Shaping a Minibinder for a DUF2612 Protein

The surface covered on this target, a DUF2612 domain-containing protein from Enterobacteriaceae, is a stretch of helices and neighbouring loops where nonpolar patches lie among charged side chains. The binder is an 88-residue miniprotein that meets it mainly through three helices.

Target sequence: MRILRSQVFRSALEQYPAQKDDIAAMLSFLSRIEIKTSSDLTALFPYASTDECGITQIGFAGSFAGGNLIFTGRFNYPGQFVIADDILPAKS

Starting binder: NEEEEEEEEDPELQRLVEEADKAFKRMLRRALLEAKAAGQRLPPHLRLQAVIFGGIDYMGLSYEAAVALFNSMDEAEQEAFIDKFLNQ

The two are predicted to dock like this:
Amino acid sequence: MRILRSQVFRSALEQYPAQKDDIAAMLSFLSRIEIKTSSDLTALFPYASTDECGITQIGFAGSFAGGNLIFTGRFNYPGQFVIADDILPAKS
Amino acid sequence: NEEEEEEEEDPELQRLVEEADKAFKRMLRRALLEAKAAGQRLPPHLRLQAVIFGGIDYMGLSYEAAVALFNSMDEAEQEAFIDKFLNQ
């Protein structure tokens, strides 16, 4: 999918250098996927959630089943793009 | 000329995407080591991601063909594929 506001990932690489591989991997993987539904998204990211306003949160960069970082964005499946809102630490 | 108007507006970010194979493999190797240390297997969603990434980049598959490849394999076959991908 196309990633709009991809500067969010550059900012995250600067702010969270210990997780640079996870942030770069997330950027690269999102750019390769062609998911058509939120169910397809959940298969890739089981900790993803989408609220009633269409805002999706995806935990990533954690050990095993959790995420130390949260990607927030809005997926447009017909348009095959995602708008990146931010990447922030999960509450710890 | 905001990132919201056009694709690939940031040349430095484009270069990071092009080097992403290494970052994805490093992430995946770390996840495998963590799973082994905990006496566990790689989680199913990470196996799916790895087969998709490897299928697209290593085998030249479409996204849908890479997903179909994953669904055609059992867990042991998925792990063998991932080991082969990581040794590229």
């Amino acid at each position: 999918m196309r990633i709009l506001r991809s500067q969010v990932f550059r900012s995250a690489l600067e702010q969270y250098p210990a997780q640079k591989d996870d942030i770069a991997a997330m950027l690269s993987f999102l750019s390769r996927i062609e998911i058509k539904t939120s169910s397809d998204l959940t298969a890739l990211f089981p900790y993803a959630s989408t609220d009633e306003c269409g805002i999706t949160q995806i935990g990533f960069a954690g050990s095993f089943a959790g995420g130390n970082l949260i990607f927030t964005g809005r997926f447009n499946y017909p348009g095959q793009f995602v708008i990146a809102d931010d990447i922030l630490p999960a509450k710890s | 000329n905001e990132e919201e108007e056009e694709e690939e507006e940031d040349p430095e970010l484009q270069r990071l995407v092009e080097e992403a194979d290494k970052a994805f493999k490093r992430m995946l190797r770390r996840a495998l080591l963590e799973a082994k240390a905990a006496g566990q297997r790689l989680p199913p969603h990470l196996r799916l991601q790895a087969v998709i990434f490897g299928g697209i980049d290593y085998m030249g598959l479409s996204y849908e063909a890479a997903v179909a490849l994953f669904n055609s394999m059992d867990e042991a076959e998925q792990e063998a594929f991932i080991d082969k991908f990581l040794n590229q």

Every structure and every effect of a sequence change described here is inferred from computed models, not measured. Each step alters the parent sequence, the best binder so far, and is judged against it.

Step 1 is A31E+F53Y. Binder Ala31, in helix 1, has no steady partner, while Phe53, in helix 2, rests against target Arg32. The variant ranks higher and becomes the parent sequence. Glu31 stays free, but Tyr53 keeps the arginine contact and adds packing and a hydrogen bond with target Ser28. Its new hydroxyl is the likelier source of the gain, though neither substitution is tested alone.

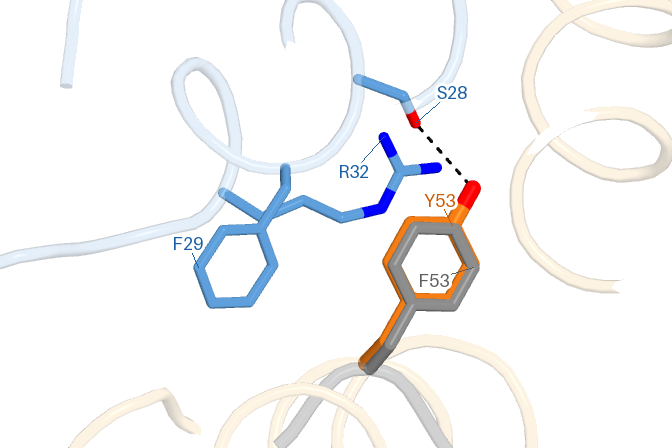
F53Y beside target Ser28, Phe29 and Arg32, with the old side chain gray, the new one orange and target residues blue. In every panel, a dashed line is a polar contact in that particular model; a bond that most other predictions lack is treated as absent in the text.

Step 2 is A20L+L48Q+E64R. Binder Ala20 grazes target Ala24 and Ser28, Leu48 lies against target Ala43 and Leu44, and Glu64 pairs with target Lys36. This is a far poorer predicted binder. It has no reliable placement, so its contacts cannot be read. Crowding, polarity in a nonpolar patch and charge reversal are all plausible causes.

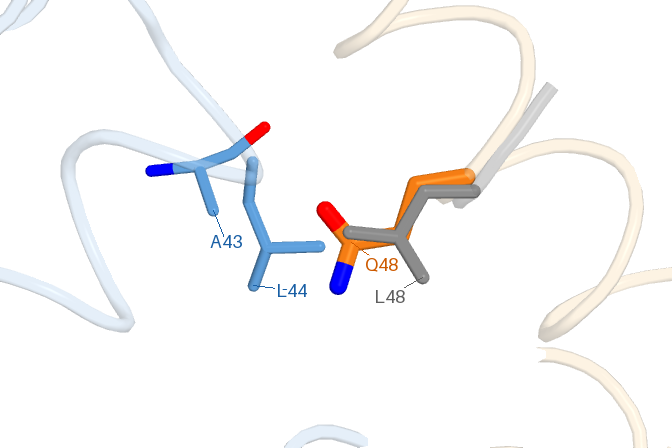
L48Q, laid onto the parent's pose, near target Ala43 and Leu44.

Step 3, A23Y+D57W, replaces an alanine touching target Asp21 and an aspartate salt-bridged to target Arg32. The design ranks lower. Tyr23 spreads over target Lys20, Asp21 and Ala24, and Trp57 meets the arginine without pairing charges. Either ring may be too bulky for its site.

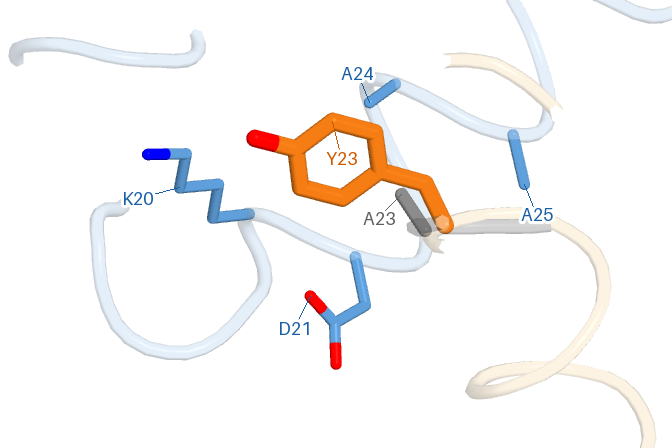
A23Y among target Lys20, Asp21, Ala24 and Ala25.

Step 4, L13Y+R29K+E31N, changes three helix 1 residues that lack steady contacts in the parent sequence. The result is a better predicted binder, and all three are carried forward. Tyr13 lies against target Arg10 and Leu13, Asn31 reaches target Phe64, and Lys29 remains free. Added contact toward both ends of the helix may explain the gain.

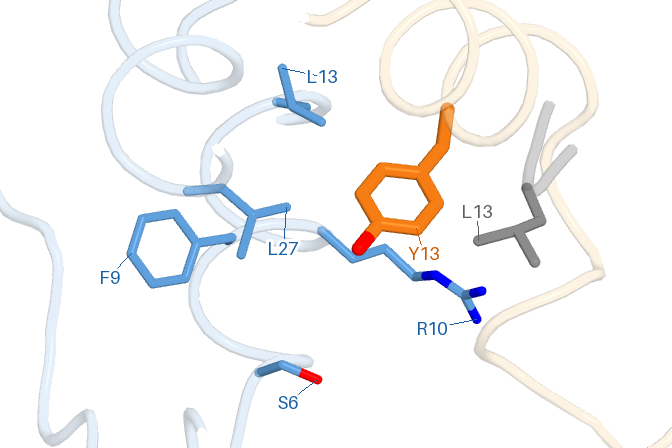
L13Y near target Arg10, Leu13 and Leu27, with the old binder laid onto the new pose.

Step 5 is Y13Q+A23I+A35W. The tyrosine covers target Arg10 and Leu13, Ala23 touches target Asp21, and Ala35 brushes target Phe64. The variant ranks far lower, and the binder shifts. Gln13 hydrogen-bonds to target Ser6, Ile23 meets target Asp21 and Ala24, and Trp35 finds no partner. Enlarging two alanines while removing a ring may unseat helix 1.

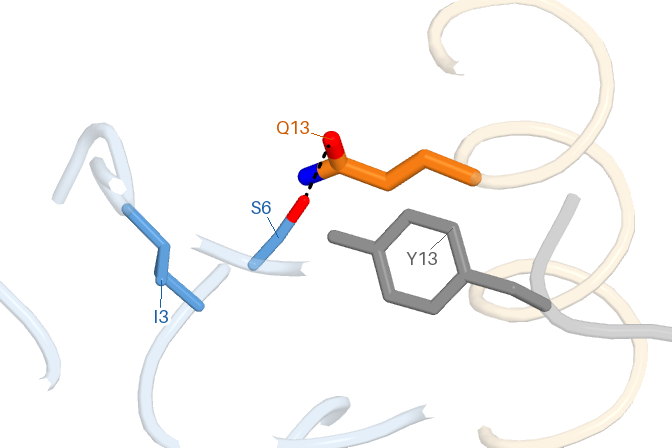
Y13Q near target Ile3 and Ser6, with the old binder laid onto the new pose.

In step 6, L16W+N31E, the outgoing leucine touches target Leu13 and Lys20, and the asparagine touches target Phe64. The ranking is about the same, so the parent sequence stays. Trp16 spans target Leu13, Ile23, Ala24 and Leu27 and hydrogen-bonds to the backbone of target Lys20. Losses may offset this: Glu31 only skims the target loop, and binder Tyr13 leaves target Leu13.

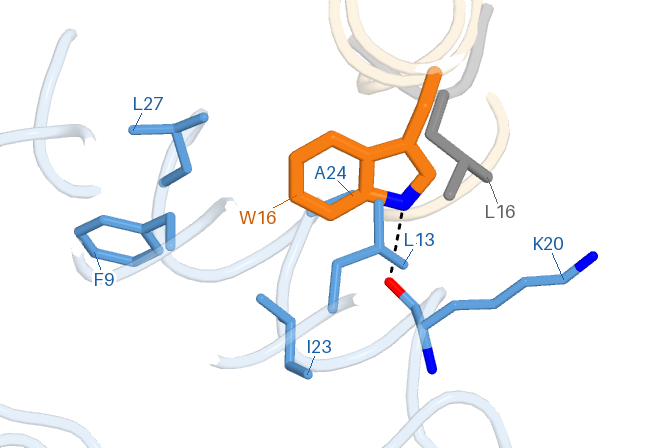
L16W among target Leu13, Lys20, Ile23, Ala24 and Leu27.

Step 7 is A23R+M27V+I56Q, at positions that touch target Asp21, Ala25 and, lightly, Arg32, respectively. A far poorer predicted binder results. Arg23 pairs with target Asp21 but approaches the positive target Lys20, Val27 meets target Asp21 and Ala25, and Gln56 hydrogen-bonds to target Arg32. The pose moves, suggesting that the new polar bonds come at the expense of overall fit.

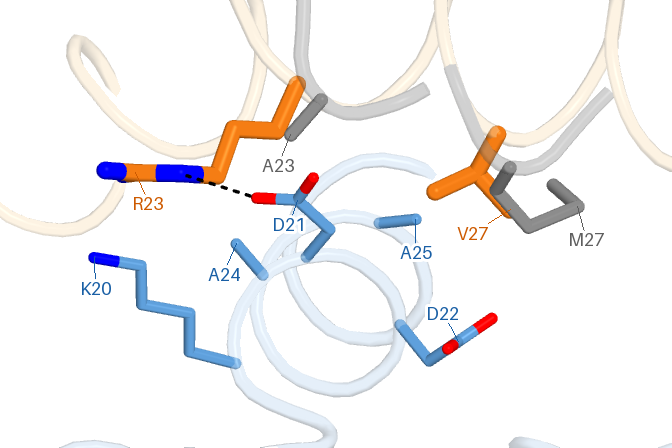
A23R and M27V beside target Lys20, Asp21, Ala24 and Ala25.

Step 8 is Y13R+Q49I+Y53E. Binder Tyr13 covers target Arg10 and Leu13; Gln49 touches target Phe29 and hydrogen-bonds to the backbone of target Leu44; Tyr53 engages target Ser28, Phe29 and Arg32. The design ranks lower. Arg13 has no steady partner, Ile49 keeps packing but cannot make the backbone bond, and Glu53 trades the serine bond for a salt bridge to target Arg32. One charge pair apparently does not repay these losses.

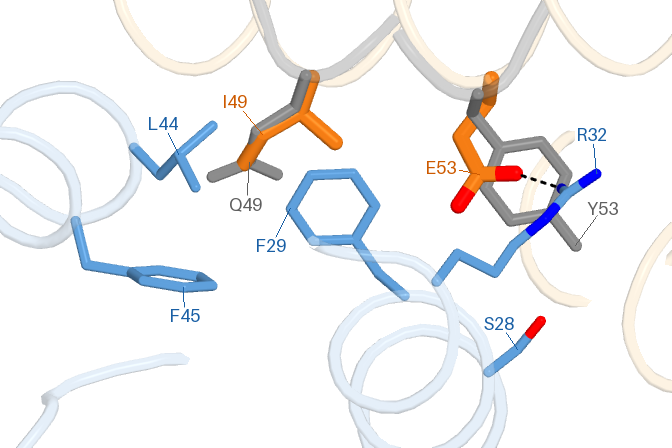
Y53E and Q49I near target Ser28, Phe29, Arg32 and Leu44.

Step 9, E7Q+E8D+E34N, alters two loop glutamates that graze target Arg10 and a helix 1 glutamate against target Phe64. The variant ranks level with the parent sequence and is set aside. Gln7 and Asn34 make only glancing contacts and Asp8 none that lasts, suggesting that the three glutamates contribute little here.

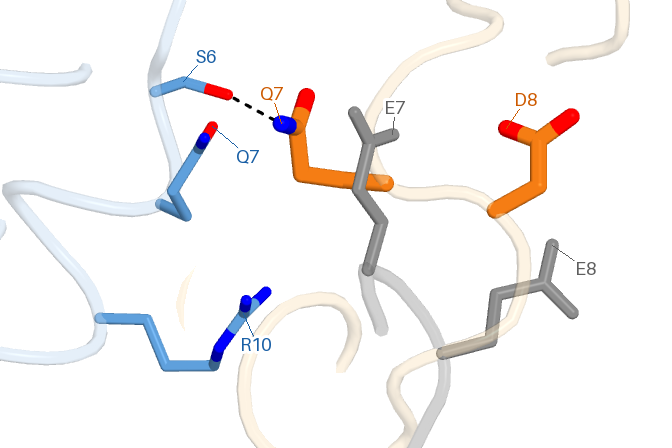
E7Q and E8D near target Ser6, Gln7 and Arg10, with the old binder laid onto the new pose.

Step 10 is L16N+A20S+D57S. Binder Leu16 touches target Leu13 and Lys20, Ala20 skims target Ala24 and Ser28, and Asp57 pairs with target Arg32. The ranking hardly moves, and the parent sequence stands. Asn16 and Ser57 make scant contact, while Ser20 hydrogen-bonds to the backbone of target Ala24. Binder Asp21 takes over the salt bridge to target Arg32, which may compensate.

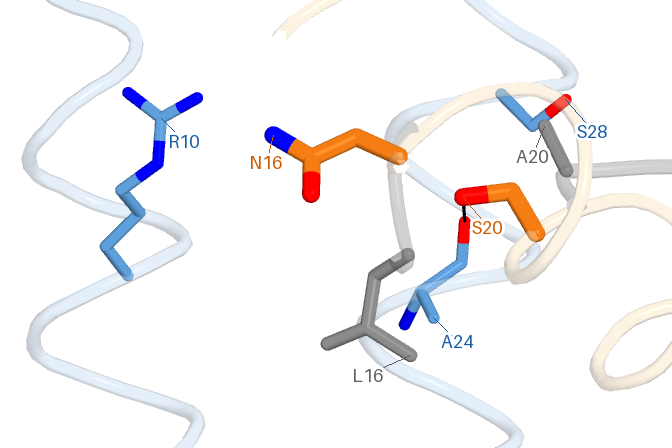
L16N and A20S near target Arg10, Ala24 and Ser28, with the old binder laid onto the new pose.

In step 11, E6D+Y13H+Q40Y, the glutamate is initially free, the tyrosine covers target Arg10 and Leu13, and the glutamine touches target Phe64. The variant is a comparable predicted binder and is not kept. Tyr40 retains the phenylalanine contact, while Asp6 and His13 have no steady partners. The packing of binder Tyr13 seems dispensable, or is balanced by new contacts elsewhere.

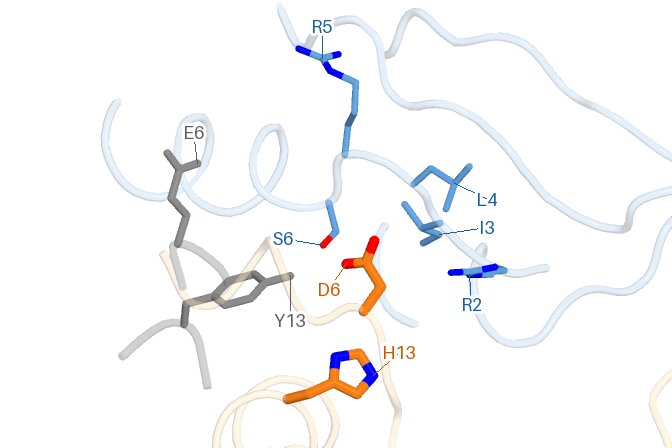
Y13H and E6D near target Arg2 through Ser6, with the old binder laid onto the new pose.

Step 12 is E34N+Y63P. Binder Glu34 touches target Phe64, and Tyr63, in helix 3, lies across target Ile33 and Glu34. The design ranks far lower. Asn34 is free and Pro63 touches the same two residues as the tyrosine, but the pose changes. Since E34N is tolerated in step 9, suspicion falls on proline, which lacks the backbone hydrogen that helices use for bonding and offers less surface.

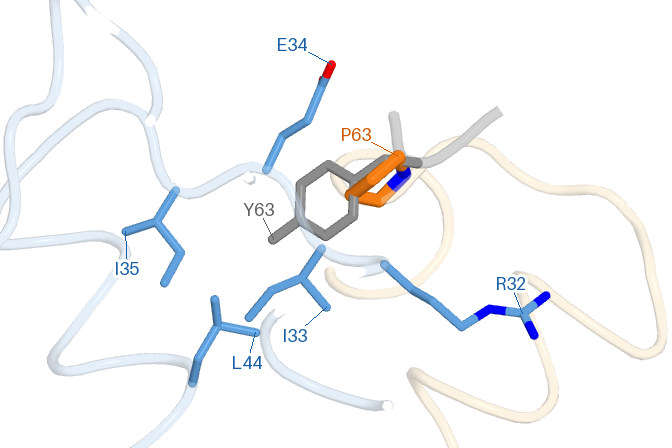
Y63P beside target Ile33, Glu34 and Ile35.

Step 13 is E5D+N31E+D57M. Binder Glu5 is free, Asn31 touches target Phe64, and Asp57 forms its salt bridge with target Arg32. This better predicted binder becomes the parent sequence. Asp5 remains free and Glu31 grazes target Gly62 and Ser63. Met57 and neighbouring Ile56 both lie against target Arg32, and binder Glu34 gains a hydrogen bond to target Ser63. Flexible methionine may suit the arginine's hydrocarbon stem, although its effect is not isolated.

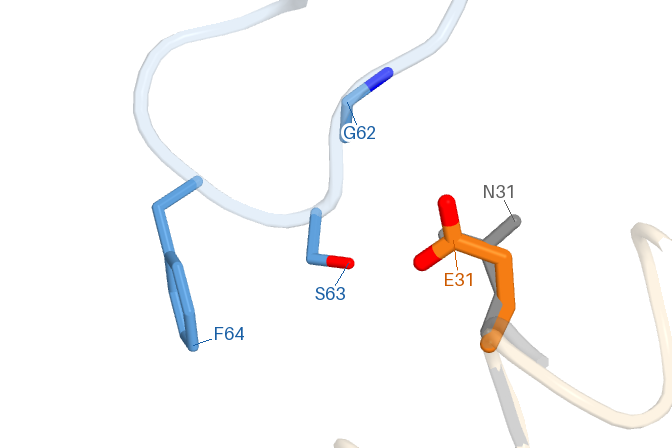
N31E near target Gly62, Ser63 and Phe64.

Step 14, A23I+E34G, replaces the alanine against target Asp21 and the glutamate now bonded to target Ser63. The variant ranks lower. Ile23 adds contact with target Ala24, whereas Gly34 loses the hydrogen bond. Bulk at position 23 or a helix loosened by glycine could be responsible.

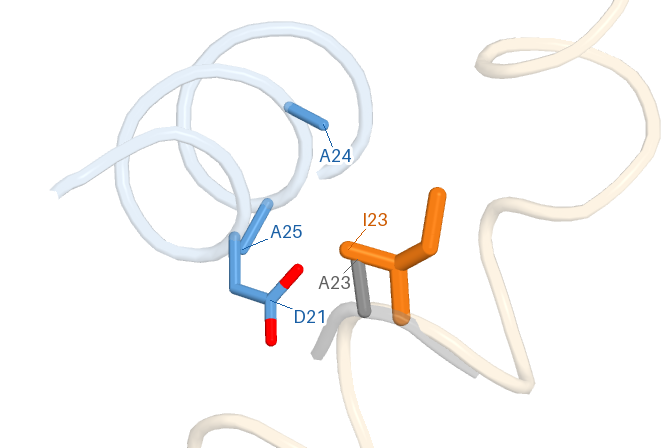
A23I beside target Asp21, Ala24 and Ala25.

Step 15 is E34P+Q49M+Y63K. The glutamate bonds to target Ser63, the glutamine bonds to the backbone of target Leu44, and the tyrosine covers target Ile33 and Glu34. The outcome is a far poorer predicted binder with a displaced pose. Met49 and Lys63 still reach their sites, but Pro34 has no partner and both hydrogen bonds disappear. Those losses, the missing ring and a proline in helix 1 may all contribute.

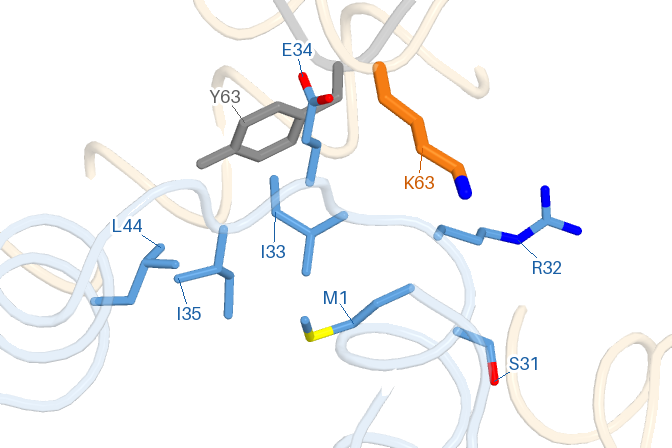
Y63K beside target Arg32, Ile33 and Glu34.

Step 16 is F24H+R26L+M27R. Binder Phe24 rests on target Ala25 and Phe29, Arg26 pairs with target Asp21, and Met27 brushes target Asp22 and Ala25. The design ranks far lower. His24 keeps the ring's neighbours, Leu26 loses contact, and Arg27 pairs with target Asp22. The new salt bridge probably cannot offset both the lost one and a more polar ring on a nonpolar patch.

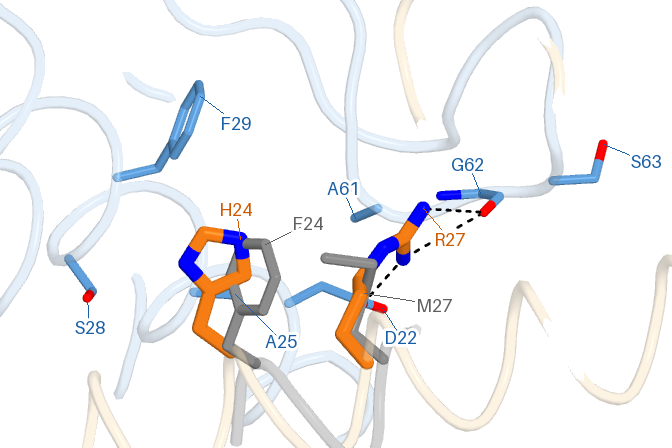
F24H and M27R near target Asp22, Ala25 and Phe29.

In step 17, E9L+R26D+E31I, the first two positions form salt bridges with target Arg10 and Asp21, and the third skims target Gly62 and Ser63. The variant is a far poorer predicted binder. Ile31 reaches target Phe64, but Leu9 is free and Asp26 sets a negative charge near target Asp21. Two broken pairs and added repulsion are the likely cost.

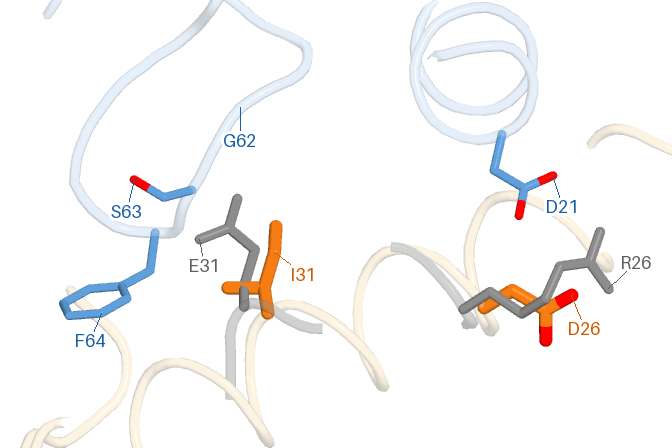
E31I and R26D near target Asp21, Gly62, Ser63 and Phe64.

Step 18, L16Q+A23H, changes residues touching target Lys20 and Asp21, respectively. It ranks lower. Gln16 moves to target Leu27, while His23 touches target Lys20 and Ala24 and hydrogen-bonds to target Asp21. Binder Arg26 loses its salt bridge to that aspartate, so the histidine may displace a more useful interaction.

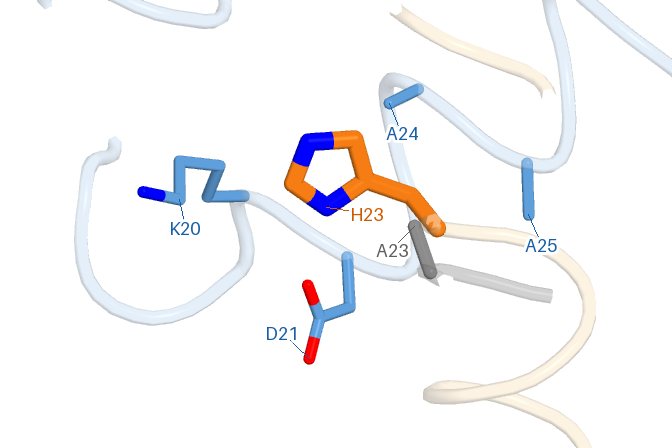
A23H among target Lys20, Asp21, Ala24 and Ala25.

The best design is the product of step 13. It differs from the start by E5D+L13Y+R29K+A31E+F53Y+D57M, ranks far higher, and has a confidently predicted interface.

Final binder: NEEEDEEEEDPEYQRLVEEADKAFKRMLKRELLEAKAAGQRLPPHLRLQAVIYGGIMYMGLSYEAAVALFNSMDEAEQEAFIDKFLNQ

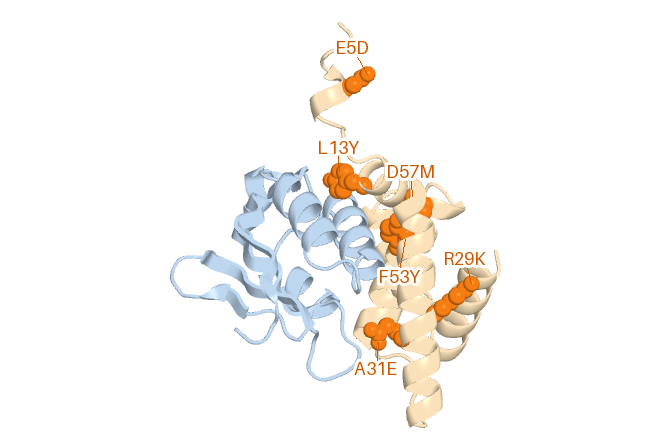
The final complex, with the target pale blue, the binder pale orange and side chains that differ from the start as orange spheres.

Against this target, the predictions favor a nonpolar centre with polar anchors. Binder Phe24 and Ile52 cover target Phe29, Leu48 covers target Ala43 and Leu44, and Tyr63 lies across target Ile33 and Glu34. Binder Gln49 and Tyr53 supply hydrogen bonds to the target's Leu44 backbone and Ser28, while Ile56 and Met57 flank target Arg32. Positive side chains at binder positions 26 and 30 meet target Asp21 and Asp22, and negative ones at 9 and 64 meet target Arg10 and Lys36. Binder positions 13 and 16 appear more forgiving.

Because the substitutions come in groups, individual preferences remain inferences. With that caution, the predictions favor keeping binder position 23 small, since every variant that enlarges it ranks lower. They also favor avoiding proline in the contacting helices, polar replacements in the nonpolar centre, and the loss or reversal of the positive charge facing target Asp21.